# Nanobody edits against a ginger lipid transfer family protein

The starting design is a nanobody (VHH) that sits against helices and adjoining loops of its target, a bifunctional inhibitor/plant lipid transfer protein/seed storage helical domain-containing protein from Zingiber officinale.

Target sequence: MTCADVRKIVGTSCVNYVTGKEAHASPTCCAAVHDLQARTPTTAMRRLVCNCLKTEATRIKNIQDQLLAALPGQCAVSLSFRLSVHIDCASIP

Starting design: QVQLVESGGGLVQAGGSLRLSCAASGFTISTHNMYWYRQAPGKEREWVAAISKDGDRAEYADSVKGRFTISRDNAKNTVYLQMNSLKPEDTAVYYCYVYYDEKYWGQGTQVTVSA

Predicted complex (target, then binder):
Amino acid sequence: MTCADVRKIVGTSCVNYVTGKEAHASPTCCAAVHDLQARTPTTAMRRLVCNCLKTEATRIKNIQDQLLAALPGQCAVSLSFRLSVHIDCASIP
Amino acid sequence: QVQLVESGGGLVQAGGSLRLSCAASGFTISTHNMYWYRQAPGKEREWVAAISKDGDRAEYADSVKGRFTISRDNAKNTVYLQMNSLKPEDTAVYYCYVYYDEKYWGQGTQVTVSA
């Protein structure tokens, strides 16, 4: 799985939520989150996706870190770590 | 105060159909996206379907696309999951979910699909 694959899955579906333009993550955004979770059963795959998404995040103006941290709860995804624009992808399990 | 109550589960033969309902109270569903999840024995809870607050967008997990339909009736404050062409693999407890001010789950309804 490549960063191009990750970009295709996510697209811009979560942008309005993480920038505060929508109060709730859209169904399309949450479908993408679940698709990525299903495709990343290993630590190495999760770290790869983390780096891909971090690169994509640099292209998005005004991401609100609190909204990003709440995204797993919005989509009912359990993570053992907190999402942040400052995340160290090498440290995630 | 926020409560979700699922109903409509049961035992059905493979190829059969069931319609699940999720009655919401303590908030108005018209302002929120609504979700169905399921959990099979020994497995993690998995997403099944989502519907937008306006009802204009529905999304489905690949394993149920073409067989399941999520819908909403805002006047009854209720979300539905129509399940057709059921398979034994669909056997699970089905949960309604909403993120209102925090995470809210219903108690679940059992669906059992016999071969």

Numbering runs sequentially along each chain, without an antibody scheme. The binder's CDR1 and CDR2 loops cover the target from H24 to A31, where a loop enters a helix, while CDR3 lies against target G73, Q74 and A76. The binder's framework also takes part, with Y37 and W47 meeting target H34, and Y37 and W105 meeting target A76.

All structures and effects here are computed predictions, not measurements. Each design is made from the best one so far, the incumbent, and compared with it.

1. H32Y in CDR1 and I51P in CDR2 give a design that is expected to be a much weaker binder. In the incumbent, H32 rests against target H24 and I51 just grazes target P27. The edited binder cannot be placed reliably, so there are no new contacts to compare. Proline removes a backbone hydrogen-bond donor and may distort the strand leading into CDR2, though this design does not separate the edits. Neither is kept.

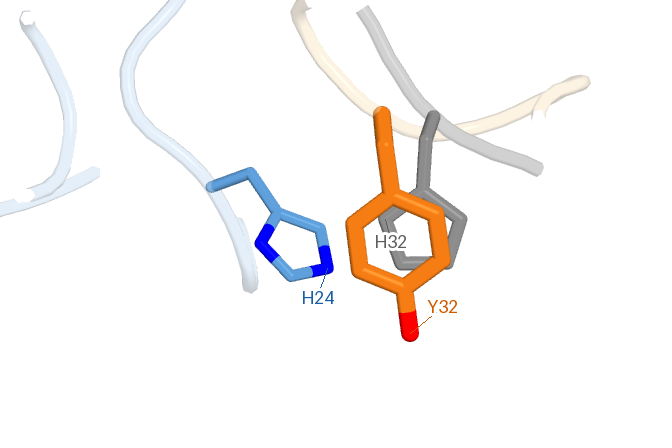
H32Y beside target H24, with the old side chain in gray, the new one in orange and the target in blue. These views use one predicted model apiece and draw its polar contacts as dashes; the text follows the consensus of the predictions, so the two can differ.

2. R57S, in CDR2, leaves expected binding about the same. The arginine hydrogen-bonds to target T28, whereas the much shorter serine only brushes target P27. Losing the bond costs little, perhaps because water can satisfy these polar groups about as well as they satisfy each other. The starting design remains the incumbent.

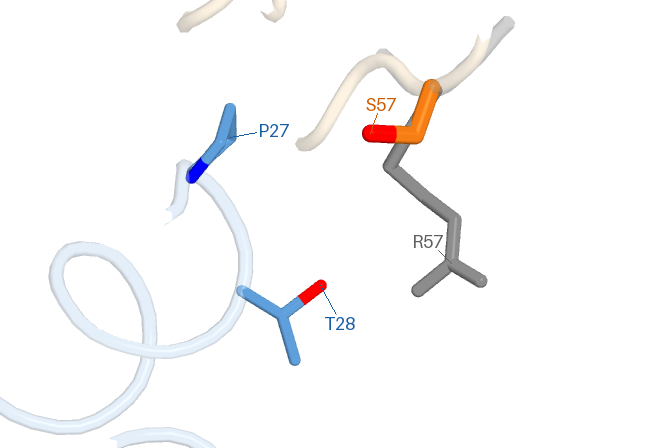
R57S with target P27 and T28.

3. With Y35F in CDR1, the design is expected to be a stronger binder. Both rings lie against target C30, in the helix, so the contact itself does not explain the gain. The edit removes only a hydroxyl, and one plausible reading is that a purely nonpolar ring suits this spot better than one carrying a polar group with no hydrogen bond to the target. Y35F is carried forward.

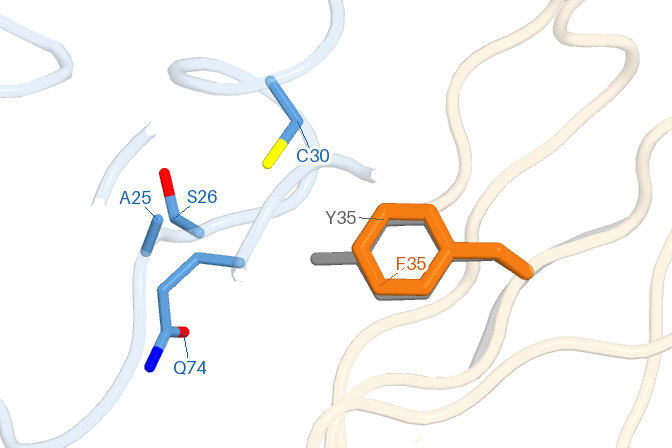
Y35F among target A25, S26, C30 and Q74.

4. R57T and E59P in CDR2 come with Y97F in CDR3, and a stronger binder is expected. T57 and P59 both give up hydrogen bonds to target T28. The threonine makes only glancing contact, while the proline still rests on target P27 and A31. F97 loses the tyrosine's bond to the backbone of target G73 but stays against target A76. Trading polar groups for nonpolar contact may suit this proline- and alanine-lined surface, though no single edit can be credited. All three enter the incumbent.

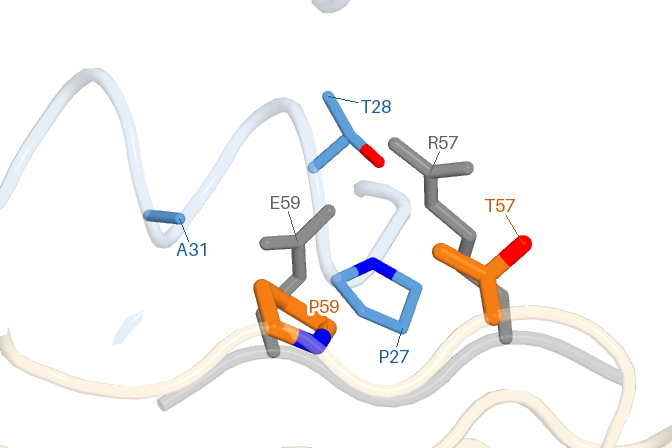
E59P and R57T with target P27, T28 and A31.

5. P59E restores the original glutamate in CDR2, and the design is expected to bind about as well as the incumbent. Like the proline, E59 lies against target P27 and A31, and it also regains contact and a hydrogen bond with target T28. The bond may only repay the cost of drawing a charged group out of water. Proline here therefore seems unnecessary for the previous gain, but the incumbent keeps it.

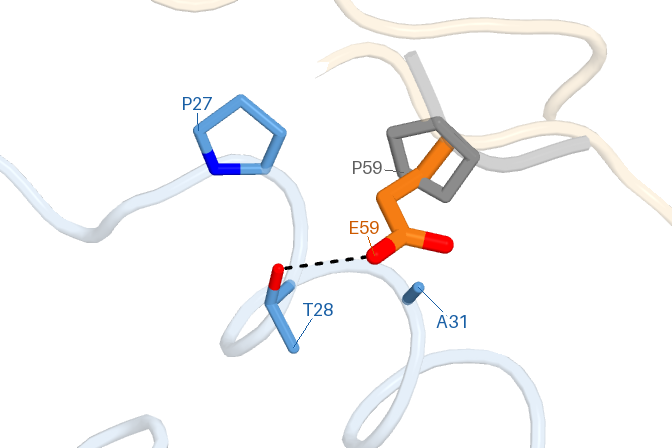
P59E facing target P27, T28 and A31.

6. The CDR3 edit Y99S is expected to make a weaker binder. The tyrosine spans target G73 and Q74, near the end of a helix, while serine reaches only Q74. Glycine has no side chain and leaves its backbone open to a flat ring, so the loss of that cover is a likely cause. Y99 stays.

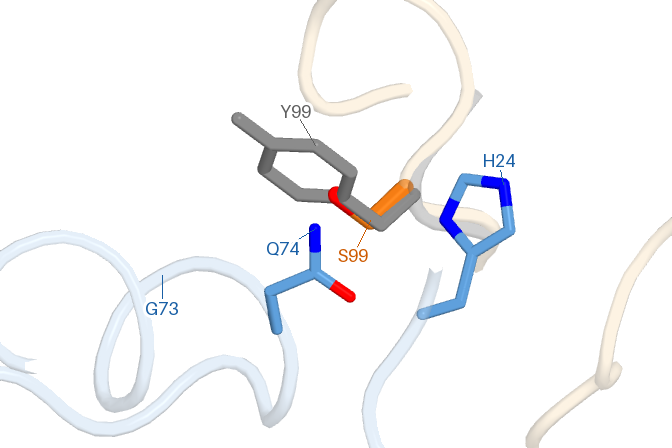
Y99S with target H24, G73 and Q74.

7. Combining F35P in CDR1 with P59S in CDR2 yields what is expected to be a far weaker binder. In the incumbent, F35 meets target C30 and P59 meets target P27 and A31, but the new design has no dependable modelled position. Since position 59 has already tolerated a polar residue, suspicion falls on F35P, which removes a ring and puts proline into a strand. That remains an inference, and both edits are dropped.

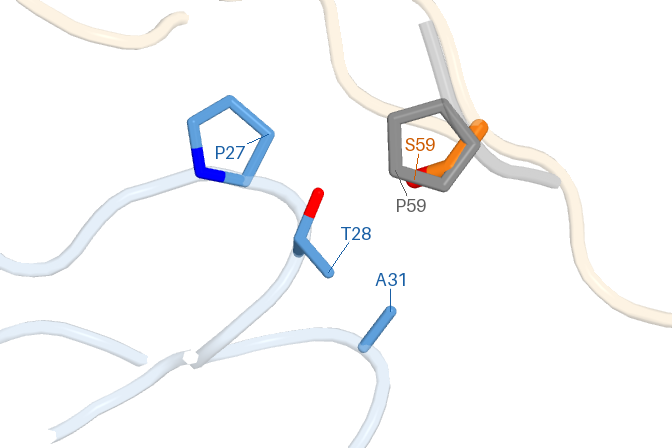
P59S with target P27, T28 and A31, shown with the variant laid onto the earlier design's pose.

8. F97Y and Y100K, both in CDR3, make no appreciable difference to expected binding. Y97 recovers its hydrogen bond to the backbone of target G73 and stays on target A76. The backbone of Y100 bonds to target H24 in the incumbent, whereas K100 hardly reaches that residue. The edits may each be neutral, or the bond gained may offset the bond lost. The incumbent is unchanged.

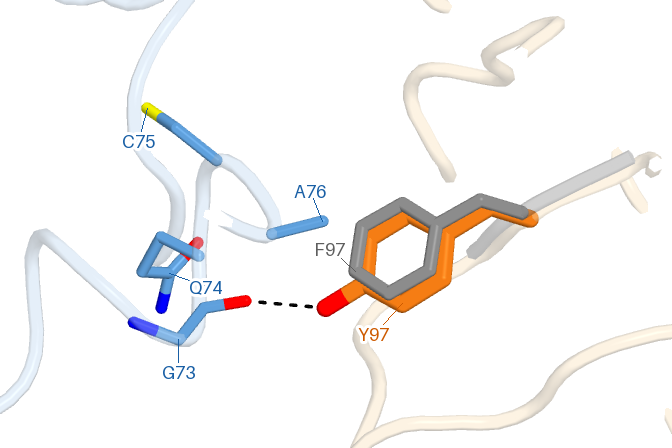
F97Y beside target G73, Q74, C75 and A76.

9. N33S, A50V and Y99E, one in each CDR, produce a design expected to be a much weaker binder. Beforehand, N33 bonds to the backbone of target A25, both N33 and A50 touch target P27, and Y99 covers target G73 and Q74. Afterwards, the prediction settles on no trustworthy arrangement. Serine may be too short, valine too bulky or glutamate a poor substitute for a ring, and these possibilities cannot be told apart. None of the edits is retained.

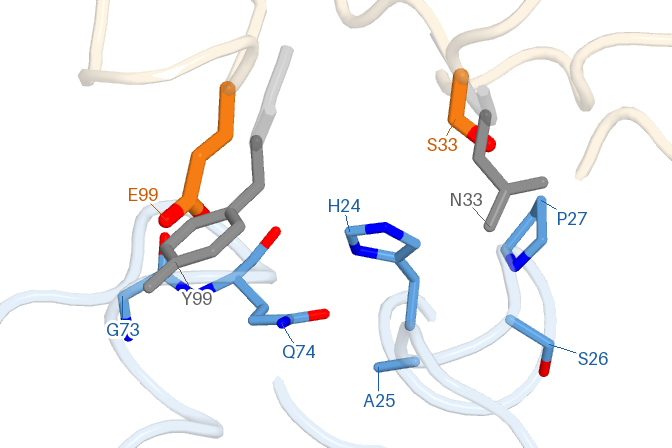
Y99E and N33S with target H24 to P27, G73 and Q74.

10. H32Y in CDR1 is paired with Y100K in CDR3, and the result is expected to be a stronger binder. H32 only skims target H24 in the incumbent, while the larger Y32 settles against it. K100 again gives up the backbone bond to that histidine and makes little contact. Better ring contact with the target loop is a plausible source of the gain, although neither edit is tested alone. The result also points to I51P as the trouble in design 1. This design becomes the incumbent.

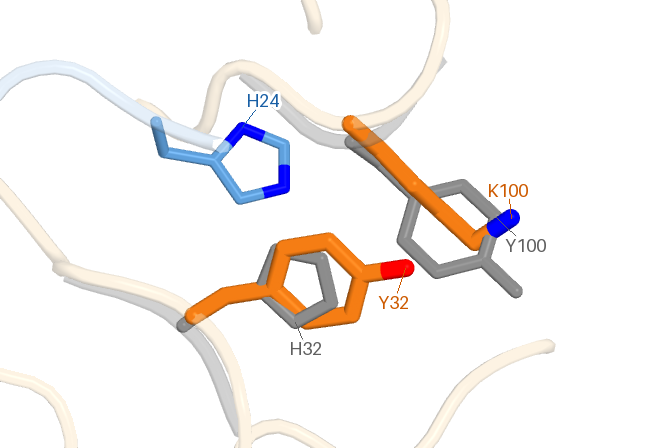
H32Y and Y100K around target H24.

11. A far weaker binder is expected from K103Y, in CDR3. Lysine and tyrosine both lie against target G73, so the contacts do not account for the drop. The position may depend on lysine's positive charge or on its slim, flexible chain, neither of which a broad ring supplies. K103 is retained.

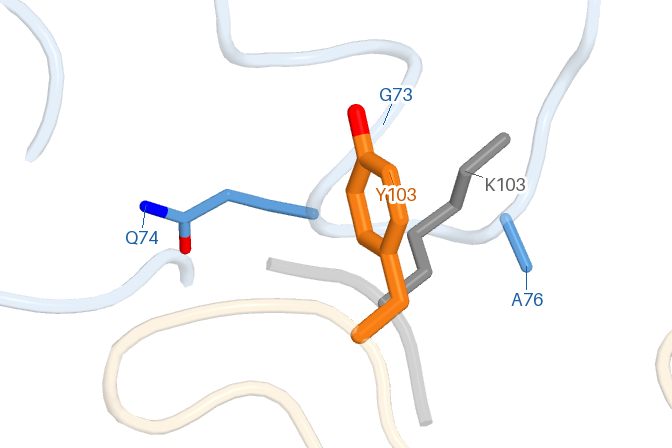
K103Y near target G73, Q74 and A76.

12. With N33G in CDR1 and F97Y in CDR3, the design is expected to be a much weaker binder. G33 loses the bond to the backbone of target A25 and most of the contact with target P27. Y97 bonds to the backbones of target G73 and Q74 and keeps its place on A76. The changes also spread: binder F35 picks up target P27 as binder S52 loses it, binder Y99 trades target G73 for H24, and binder D62 comes close to the like-charged target D35. Because F97Y is tolerated in design 8, the likelier cause is that losing N33 lets the interface shift. Both edits are discarded.

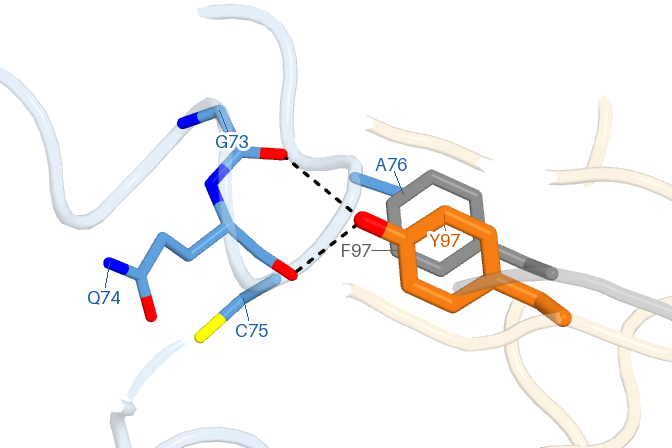
F97Y with the target stretch from G73 to A76.

13. T57E, in CDR2, is expected to give neither a stronger nor a weaker binder. Threonine makes only faint contact with target P27 and T28, while glutamate hydrogen-bonds to both the backbone and the side chain of T28. As in designs 2 and 5, bonds to this target residue seem to count for little, possibly because they compete with water. The incumbent keeps T57.

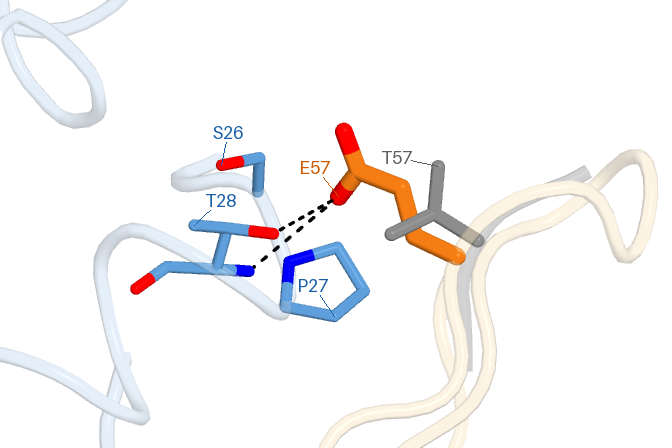
T57E alongside target S26, P27 and T28.

14. Y32N in CDR1 and F97L in CDR3 together are expected to make a far weaker binder. The incumbent sets Y32 against target H24 and F97 against target A76. With both rings replaced by smaller side chains, the binder cannot be positioned with any certainty. Lost aromatic contact at either site could be responsible, and the design is set aside.

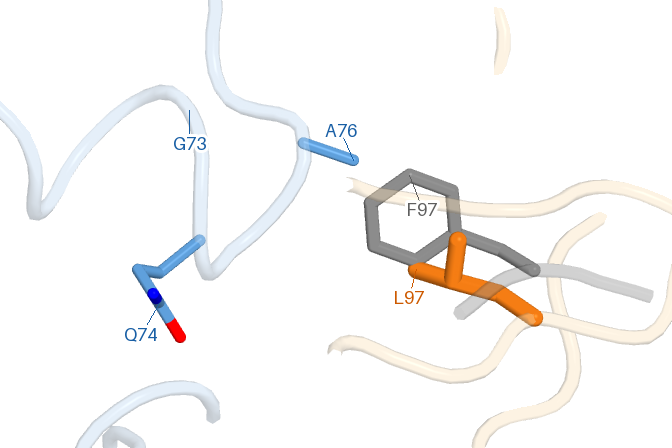
F97L with target G73, Q74 and A76.

15. F97L on its own is expected to give a much weaker binder. The phenylalanine rests on target A76, and with leucine no reliable complex emerges. This edit is thus enough for a loss like that of design 14, leaving the effect of Y32N unknown. Leucine is also nonpolar, which suggests that the position needs the reach or flat shape shared by phenylalanine and tyrosine. F97 stays.

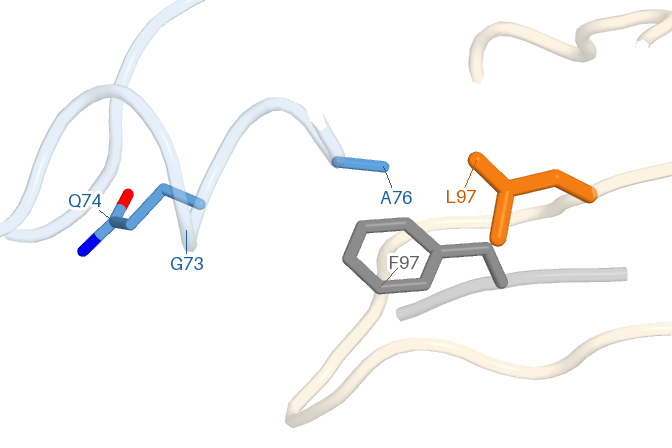
The single edit F97L beside target G73, Q74 and A76.

16. The design carrying N33D, in CDR1, is expected to be a weaker binder. Aspartate still touches target P27, but the hydrogen bond to the backbone of target A25 disappears, and the neighbouring Y32 loses its hold on target H24. Asparagine and aspartate are nearly the same shape, yet the amide can donate a hydrogen bond and the charged carboxylate cannot. That difference probably explains the loss, and it fits the results of designs 9 and 12. N33 is kept.

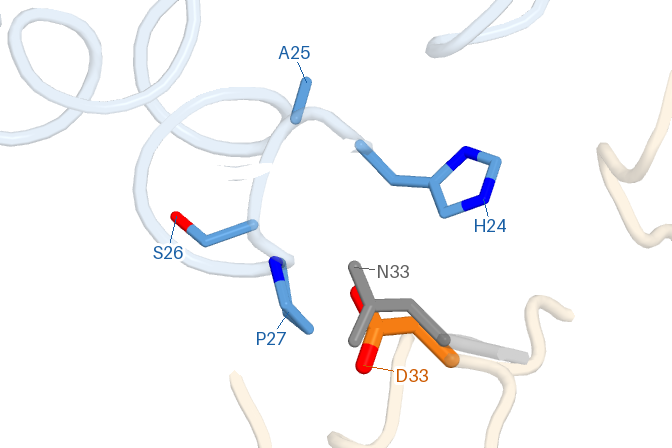
N33D with target H24, A25, S26 and P27.

17. K103D, in CDR3, gives a design expected to be a far weaker binder. Lysine lies along target G73, which the short aspartate scarcely reaches. Lost contact is unlikely to be the whole explanation, since tyrosine keeps that contact in design 11 and also fares badly. Both replacements remove a positive charge and a long flexible chain, and either feature may matter. The edit is not adopted.

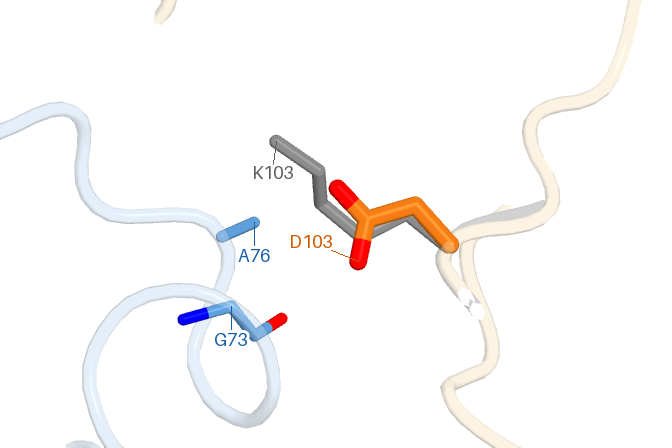
K103D near target G73 and A76.

The best design overall is design 10, which carries H32Y, Y35F, R57T, E59P, Y97F and Y100K. It is expected to be a much stronger binder than the starting design, and its interface is predicted with confidence.

Final design: QVQLVESGGGLVQAGGSLRLSCAASGFTISTYNMFWYRQAPGKEREWVAAISKDGDTAPYADSVKGRFTISRDNAKNTVYLQMNSLKPEDTAVYYCFVYKDEKYWGQGTQVTVSA

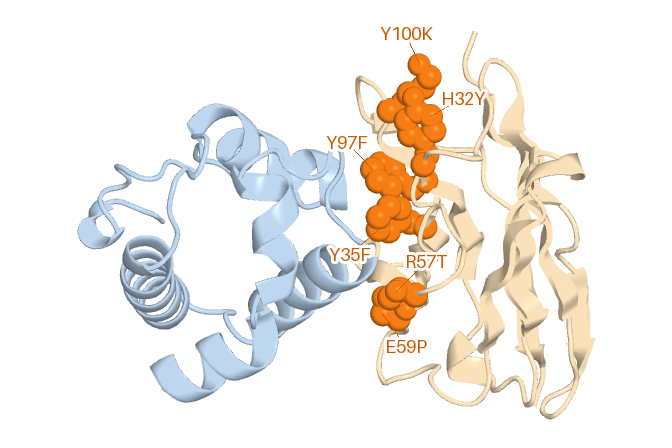
The whole final complex, with the target in pale blue, the binder in pale orange and the side chains that differ from the start as orange spheres.

Against this target, the predictions favor aromatic rings laid over small residues and exposed backbone. On the binder, that means phenylalanine at 35 against target C30, an aromatic ring at 97 against target A76, and tyrosine at 99 over target G73 and Q74. Tyrosine at 32, against target H24, is favored when paired with K100. Two polar residues also matter: N33, whose amide bonds to the backbone of target A25, and K103, beside target G73. Binder Y37, W47, S52 and W105 complete the interface but are never edited, and A50 changes only alongside other edits, so their preferences remain open.

Binder positions 57 and 59 accept varied side chains, and hydrogen bonds from them to target T28 bring no clear predicted benefit. The predictions argue against shrinking the rings at 97 or 99, removing the amide at 33, and exchanging K103 for tyrosine or aspartate. On the less direct evidence of combined edits, they also disfavor proline at 35 or 51.